# Mutating a nanobody against a Magnetococcus DUF1653 domain-containing protein

Target, the DUF1653 domain-containing protein: MPPTTVKTGRYRHYKGGTYRVLGMVRHSEDERWMVHYLCEYDNNSAWVRPLHNWLSEPAPGILRFAPLDETMEN

Starting nanobody (VHH), numbered sequentially along its chain: QVQLQESGGGLVQAGGSLRLSCAASGSVSSFAPMGWYRQAPGKQREFVAISVIGKTGYAGSVKGRFTISRDNAKNTVYLQMNSLEPEDTAVYYCNVGWLRYDYWGQGTQVTVSA

Here is the predicted structure of the unmutated complex.
Amino acid sequence: MPPTTVKTGRYRHYKGGTYRVLGMVRHSEDERWMVHYLCEYDNNSAWVRPLHNWLSEPAPGILRFAPLDETMEN
Amino acid sequence: QVQLQESGGGLVQAGGSLRLSCAASGSVSSFAPMGWYRQAPGKQREFVAISVIGKTGYAGSVKGRFTISRDNAKNTVYLQMNSLEPEDTAVYYCNVGWLRYDYWGQGTQVTVSA
């Protein structure tokens, strides 16, 4: 089953850009989980990166990708 | 495009203090992370400190001795370095990250003598 650690929705990268997570996919060669997302400032281009990288901190206490804290229902 | 100018390096005895400054010119968002990295001869560049809006981060080897601060009105970041050790000797580089880009200064030499 895909991990639920990363929810779909919008995120802010620590360097200012915003991204939209679409879900999780598996890398076919090593079977690790990848976060599938769109780069909103690059015409919604599609990307993947490993789950551990998505969850990592570029410095202690700083999230690489922080969920955007907004009213998701609106 | 962003240009970075570091200053404040120099020679200091162990136990001493220095304050580094890095002024950014050009279009820099006040939300862009600014930080410090260092490179000693023969070593890879390593993280020292970073300022992101509302948060700071430090390498374990400098935590408690170095303090990063930021003046958004001047687009300038500072590194207050106290209790300096010979192992802190390195070229210190300023960094600004924005979107997919990283910008680097030319560096300032810090030398800590025993």
């Amino acid at each position: 089953m895909p991990p639920t650690t990363v929810k779909t929705g919008r995120y802010r990268h620590y360097k200012g850009g915003t991204y939209r997570v679409l879900g999780m996919v598996r890398h076919s060669e090593d079977e690790r989980w990848m976060v599938h997302y769109l780069c909103e400032y690059d015409n919604n281009s599609a990307w993947v990166r490993p789950l551990h990288n998505w969850l990592s901190e570029p410095a202690p206490g700083i999230l690489r990708f922080a969920p955007l804290d907004e009213t998701m229902e609106n | 495009q962003v240009q970075l100018q570091e200053s404040g390096g120099g020679l200091v005895q162990a136990g001493g203090s220095l304050r580094l400054s890095c002024a950014a010119s050009g279009s820099v968002s006040s939300f862009a992370p600014m930080g410090w990295y260092r490179q000693a001869p023969g070593k890879q560049r390593e993280f020292v400190a970073i300022s992101v809006i509302g948060k700071t981060g430090y390498a374990g080897s400098v935590k408690g001795r170095f303090t990063i601060s930021r003046d958004n009105a001047k687009n300038t970041v500072y590194l207050q370095m106290n209790s300096l050790e010979p192992e802190d000797t390195a070229v210190y580089y300023c960094n600004v990250g924005w979107l997919r880009y990283d910008y680097w200064g030319q560096g300032t030499q810090v030398t800590v003598s025993a």

All structures and effects described here are computed predictions, and none is a measurement of binding.

## Y58L

Y58L is predicted to leave the stability of the complex about unchanged. The model cannot place the nanobody reliably on the target with either tyrosine or leucine at this CDR2 position, so the starting sequence remains the best design so far.

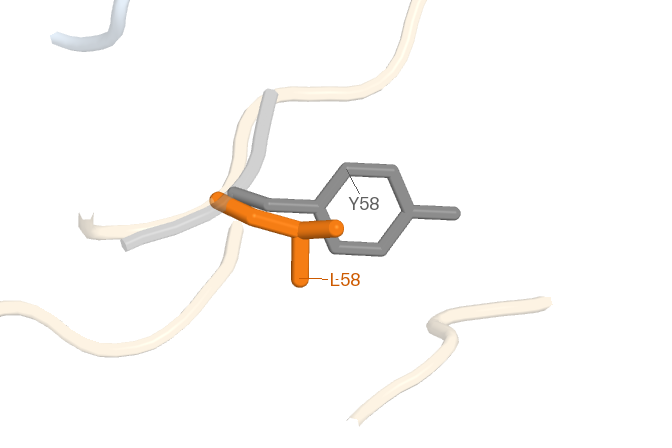
Y58L, with no target residue close enough to draw; close-ups show old side chains in gray, new ones in orange and target residues in blue. These views use one predicted model apiece and draw its polar contacts as dashes; a bond that most other predictions lack is treated as absent in the text.

## K55E/G97F

K55E/G97F is expected to hurt. It reverses a charge in CDR2 and puts a ring in place of a CDR3 glycine, but without a dependable pose no contact explains the decline.

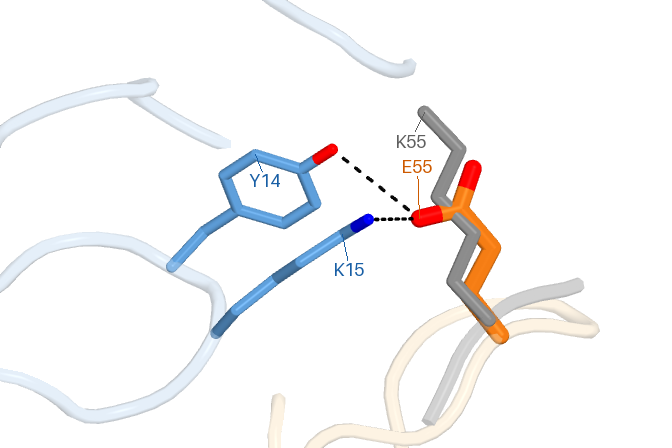
K55E near target Y14 and K15, with the old binder laid onto the new pose.

## T56F

T56F is predicted to be roughly neutral. The new CDR2 phenylalanine only grazes target I62, and the mutation is not kept.

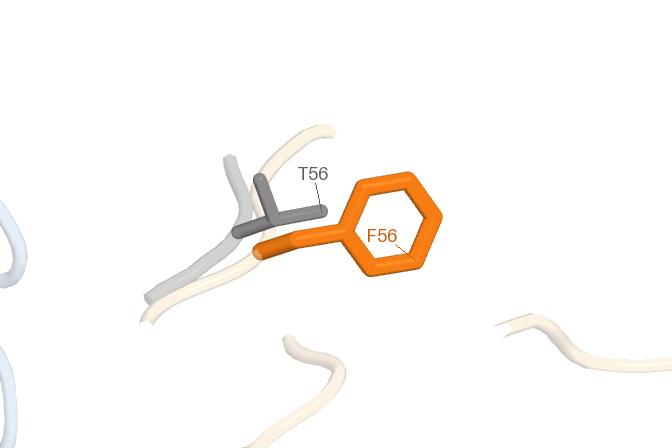
T56F, with no target residue within drawing distance.

## L99G/R100I

L99G/R100I is predicted to destabilize the complex. CDR3 loses a hydrophobic side chain at 99 and a positive charge at 100, but the docking stays too uncertain to say which matters.

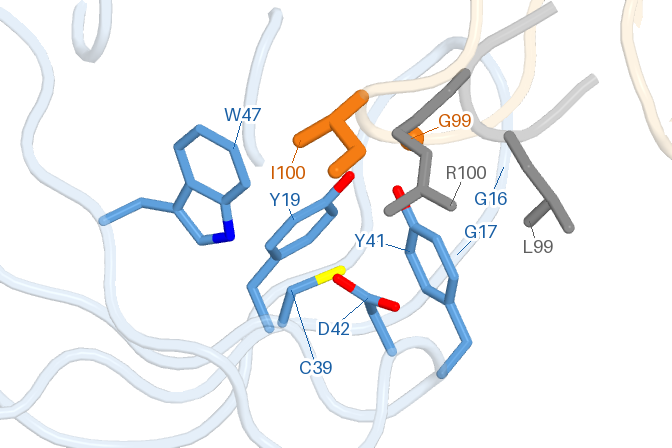
L99G/R100I with target residues including Y41, D42 and W47.

## I50V

I50V is expected to hurt. Valine shortens this CDR2 side chain by one carbon, and neither version gives trustworthy contacts to compare.

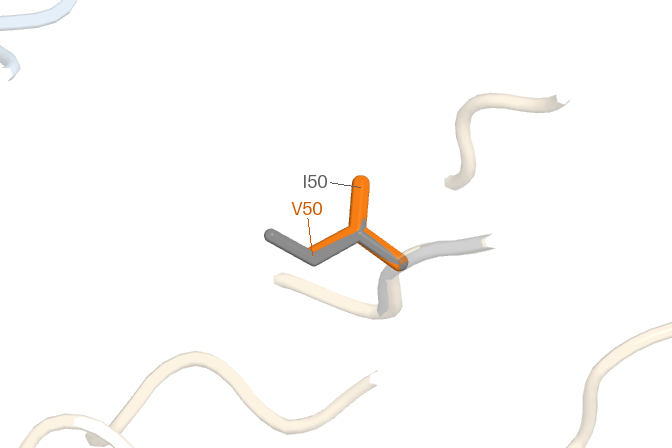
I50V, with the old binder laid onto the new pose and no target residue near enough to show.

## L99G/R100P

With L99G/R100P, the complex is predicted to be less stable. Glycine loosens the CDR3 backbone and proline constrains it, but the pose remains unresolved and offers no explanation.

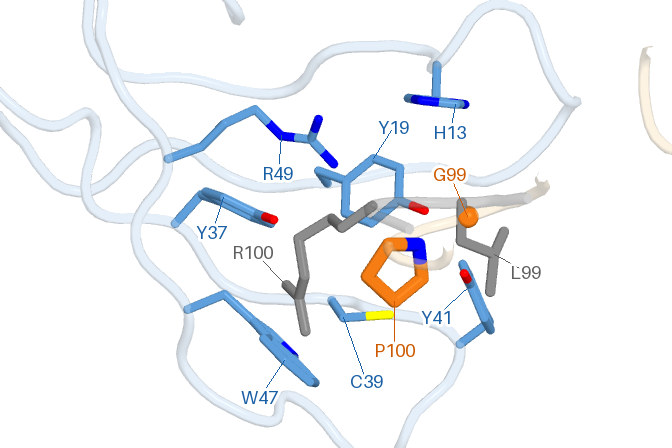
L99G/R100P near target Y41, W47 and R49, with the old binder laid onto the new pose.

## G97S/Y101T

G97S/Y101T is expected to make little difference. Two small hydroxyl side chains in CDR3 leave the placement as uncertain as before, and the starting sequence is still the best design so far.

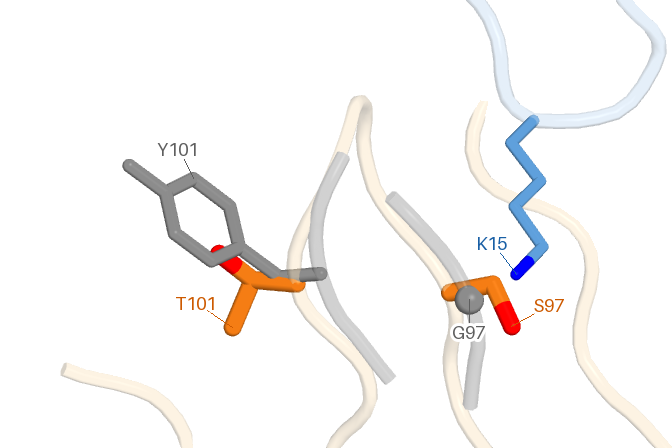
G97S/Y101T with target K15.

## F31L/I50L

F31L/I50L is predicted to stabilize the complex and becomes the best design so far. A defined pose now appears, with binder L50 nestled against target Y14, P58, A59 and I62. These loop residues offer a largely nonpolar surface, and leucine, which branches farther from the backbone than isoleucine, may fit it better. Binder L31, in CDR1, makes no consistent contact. This points toward position 50, although neither mutation is tested alone.

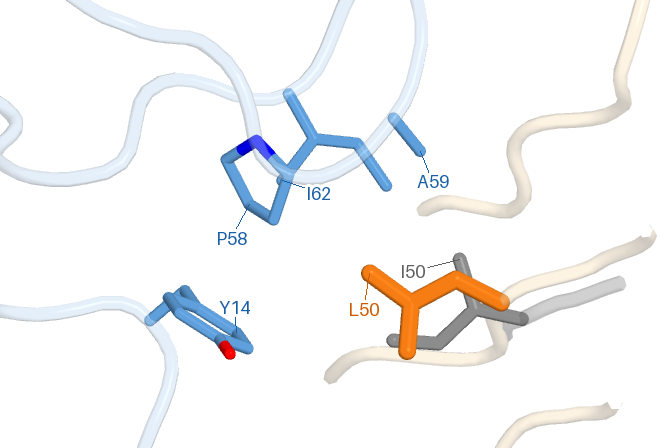
I50L among target Y14, P58, A59 and I62.

## P33E/Y101F

P33E/Y101F is expected to help, and both mutations are carried forward. In CDR1, E33 lies against target Y14 and K15, as the proline did. In CDR3, the backbone of Y101 formed a hydrogen bond to target K15, whereas F101 only brushes that lysine.

Elsewhere, binder L31 gains contact with target R12, and binder V52 with target Y14. Binder F47 loses its contact with target P60, W98 its contact with target K15, and L99 one backbone hydrogen bond to that lysine. The interface seems to resettle, and the gain cannot be assigned to either mutation.

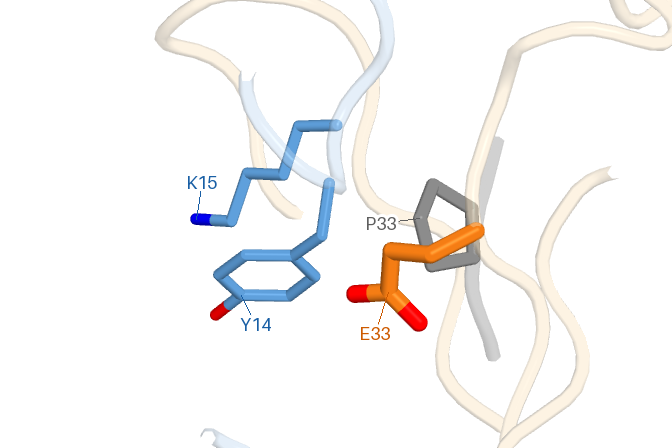
P33E beside target Y14 and K15.

## L50S/L99F

L50S/L99F is predicted to destabilize the complex severely, and the defined pose is lost. Serine is probably too small and polar to cover the target's Y14, P58, A59 and I62 as L50 does. Phenylalanine, meanwhile, replaces a leucine that rests on target Y41 and makes a main-chain hydrogen bond with the backbone of target K15. Either mutation could be responsible.

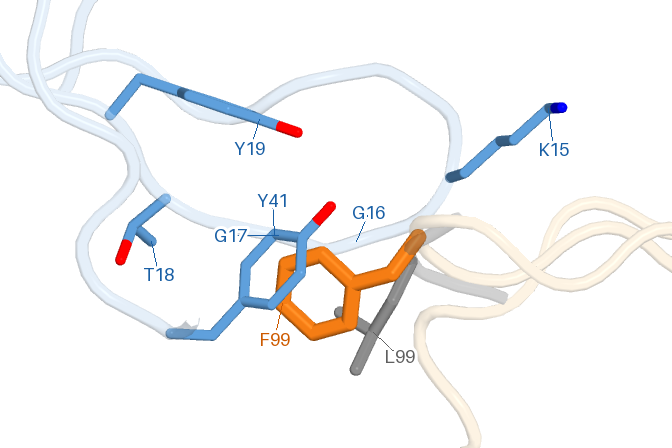
L99F near target K15, G16 and Y41, with the mutant laid onto the earlier design's pose.

## K55I/G97A

K55I/G97A is expected to hurt badly. Binder K55 donates a hydrogen bond to the backbone of target G61, which an isoleucine side chain cannot do. Binder G97 has only a glancing contact with target K15, though adding a methyl group could alter the shape of CDR3. The mutant has no reliable pose, and the two effects cannot be separated.

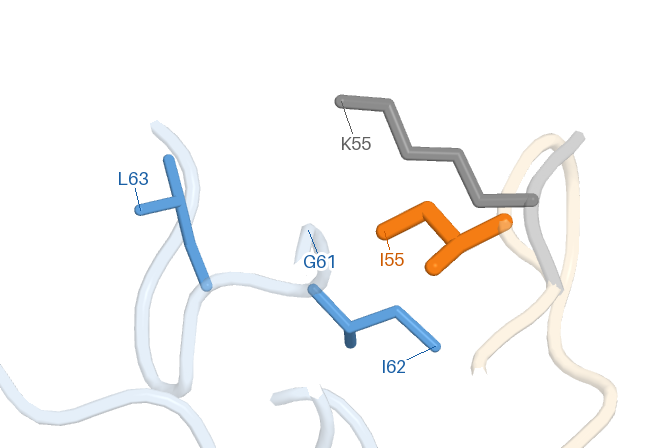
K55I near target G61, I62 and L63, with the mutant overlaid on the earlier design's pose.

## L31Q/V52W

A large destabilization is predicted for L31Q/V52W, which no longer docks convincingly. Binder L31 lies along target R12, and glutamine makes that position polar. In CDR2, the compact V52 sits against target Y14 and I62, where tryptophan may be too bulky. Both explanations are plausible, but neither is isolated.

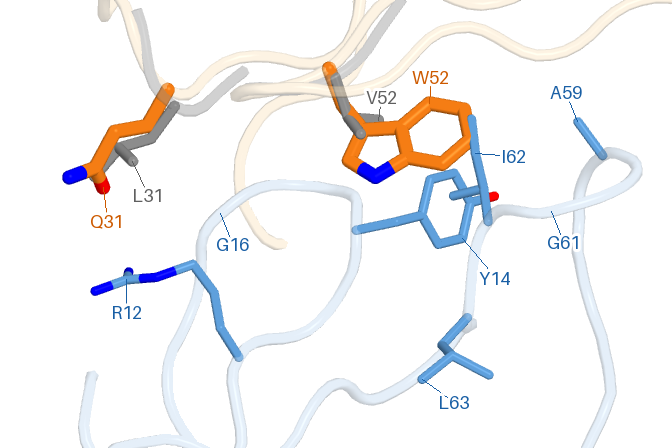
L31Q/V52W near target R12, Y14 and I62, with the mutant laid onto the earlier design's pose.

## L99V/R100H

L99V/R100H is expected to hurt greatly, and the model again fails to settle on a pose. Valine shortens the side chain that meets target Y41. Histidine replaces the arginine that forms a salt bridge with target D42, so the mutant changes both a nonpolar contact and a charged one in CDR3.

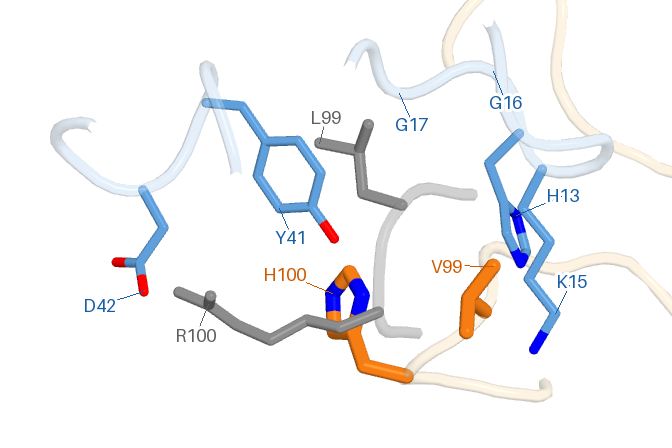
L99V/R100H near target K15, Y41 and D42, with the mutant overlaid on the earlier design's pose.

## L50Y/L99I

L50Y/L99I is predicted to destabilize the complex sharply, leaving no dependable placement. Tyrosine may overfill the space L50 occupies beside target Y14 and I62. Isoleucine moves a branch next to the stretch of binder backbone that bonds to target K15. Both residues keep considerable nonpolar surface, which suggests that shape matters at one or both positions.

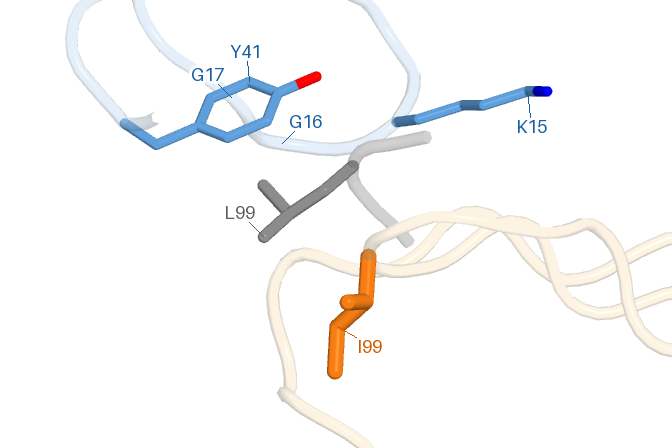
L99I near target K15, G16 and Y41, with the mutant laid onto the earlier design's pose.

## R100H

R100H alone is expected to hurt severely, and it is enough to erase the defined pose. Histidine is shorter than arginine and mostly uncharged at neutral pH, so it probably cannot maintain the salt bridge to target D42. This mutation could account for the result of L99V/R100H, leaving the effect of valine at 99 unknown.

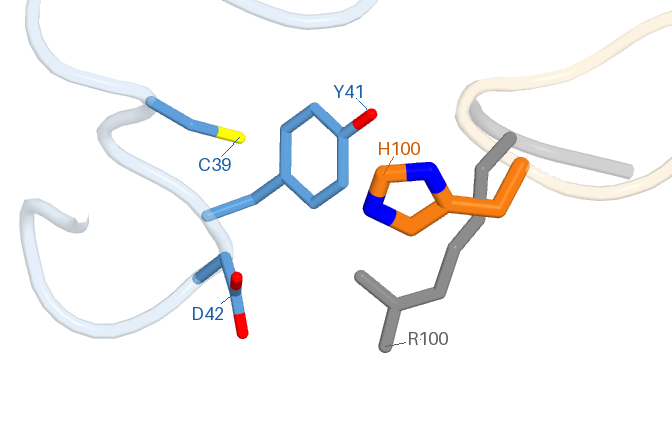
R100H near target C39, Y41 and D42, with the mutant overlaid on the earlier design's pose.

## E33S

E33S is predicted to stabilize the complex and gives a new best design so far. Glutamate touched target Y14 and K15, while serine touches only Y14. In CDR3, binder R100 now also presses against target D42. The glutamate had shown no salt bridge to the neighboring lysine, so removing it may spare the cost of partly burying a charge. A smaller side chain may also let the CDR loops seat more closely.

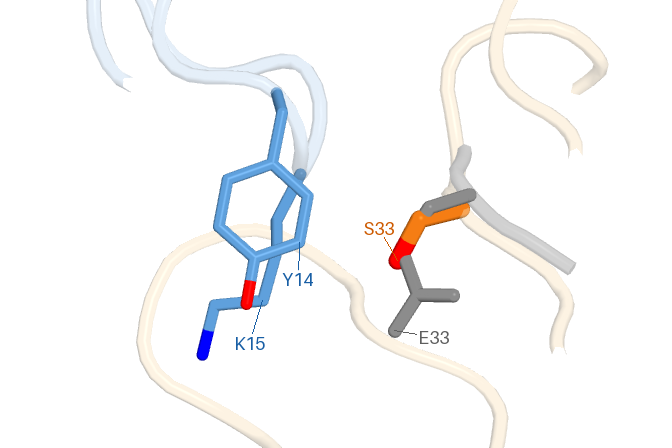
E33S beside target Y14 and K15.

## L31S/G57I

L31S/G57I is expected to hurt considerably, with the pose becoming uncertain once more. Serine removes much of the surface that binder L31 offers target R12. In CDR2, G57 skims target A59, P60 and I62, so isoleucine could crowd that loop or strain the binder's backbone. Their separate contributions are unknown.

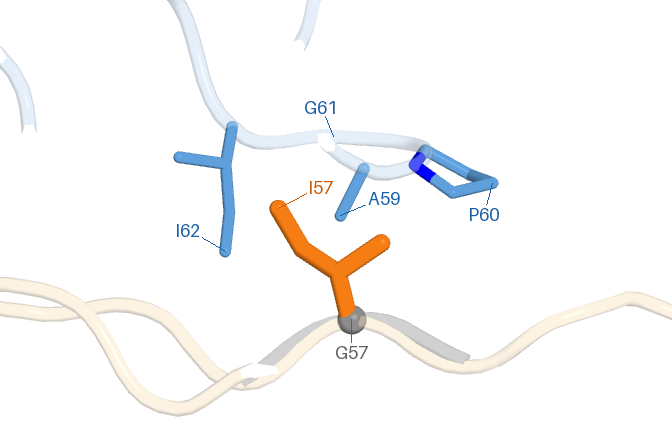
G57I near target A59, P60, G61 and I62, with the mutant laid onto the earlier design's pose.

## S33T/L99Q

S33T/L99Q is predicted to destabilize the complex strongly, although the pose survives. Binder T33 touches target K15 as well as Y14. Binder Q99 keeps the backbone pairing with target K15 and the contact with Y41, and adds another backbone hydrogen bond to the lysine. Binder R100 loses its close packing against target D42.

These modest shifts do not fully explain so large a decline. Extra bulk at 33 or a polar group beside the target's Y41 ring may contribute, but in either case added contacts need not mean a better design.

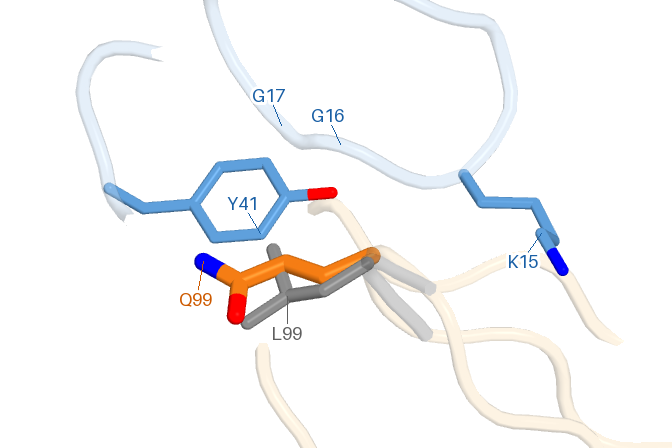
L99Q with target K15, G16, G17 and Y41.

## What this target wants from a binder

The best design overall carries F31L/P33S/I50L/Y101F. Its complex is predicted to be far more stable than that of the starting nanobody, though the modelled interface is only moderately certain.

Final sequence: QVQLQESGGGLVQAGGSLRLSCAASGSVSSLASMGWYRQAPGKQREFVALSVIGKTGYAGSVKGRFTISRDNAKNTVYLQMNSLEPEDTAVYYCNVGWLRFDYWGQGTQVTVSA

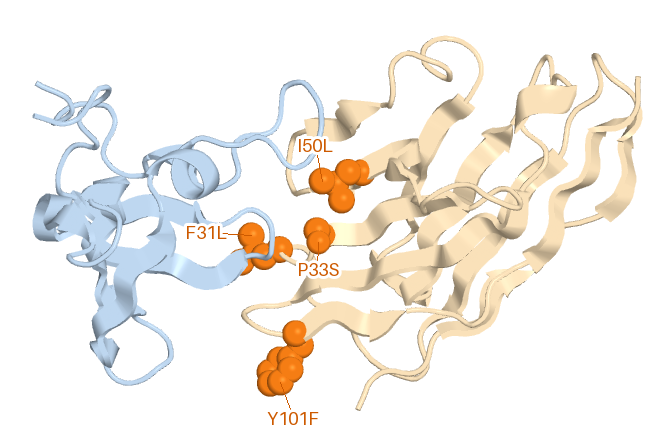
The whole final complex, with the target in pale blue, the binder in pale orange and side chains that differ from the start as orange spheres.

The predictions favor medium-sized nonpolar side chains against the target's Y14 and its P58–I62 loop. Binder L50 spans both, V52 meets Y14 and I62, and framework F47 covers A59 and P60. Binder K55 adds a hydrogen bond to the backbone of target G61 and leans on I62. In CDR1, the favored design has leucine at 31 against target R12 and a small serine at 33 against target Y14.

From CDR3, the predictions favor a long, positively charged arginine at 100, which forms a salt bridge with target D42 and a backbone hydrogen bond to target Y41. Binder L99 pairs with the backbone of target K15 while resting on Y41. Binder W98 lies over target G16, and D102 forms a salt bridge with target K15, though neither is tested by mutation.

Single mutations argue against histidine at 100, glutamate rather than serine at 33 and, in the starting sequence, valine at 50. Paired mutations give less certain warnings against polar residues at 31, serine or tyrosine at 50, added bulk at 52, 57 or 97, and the loss of K55 or L99.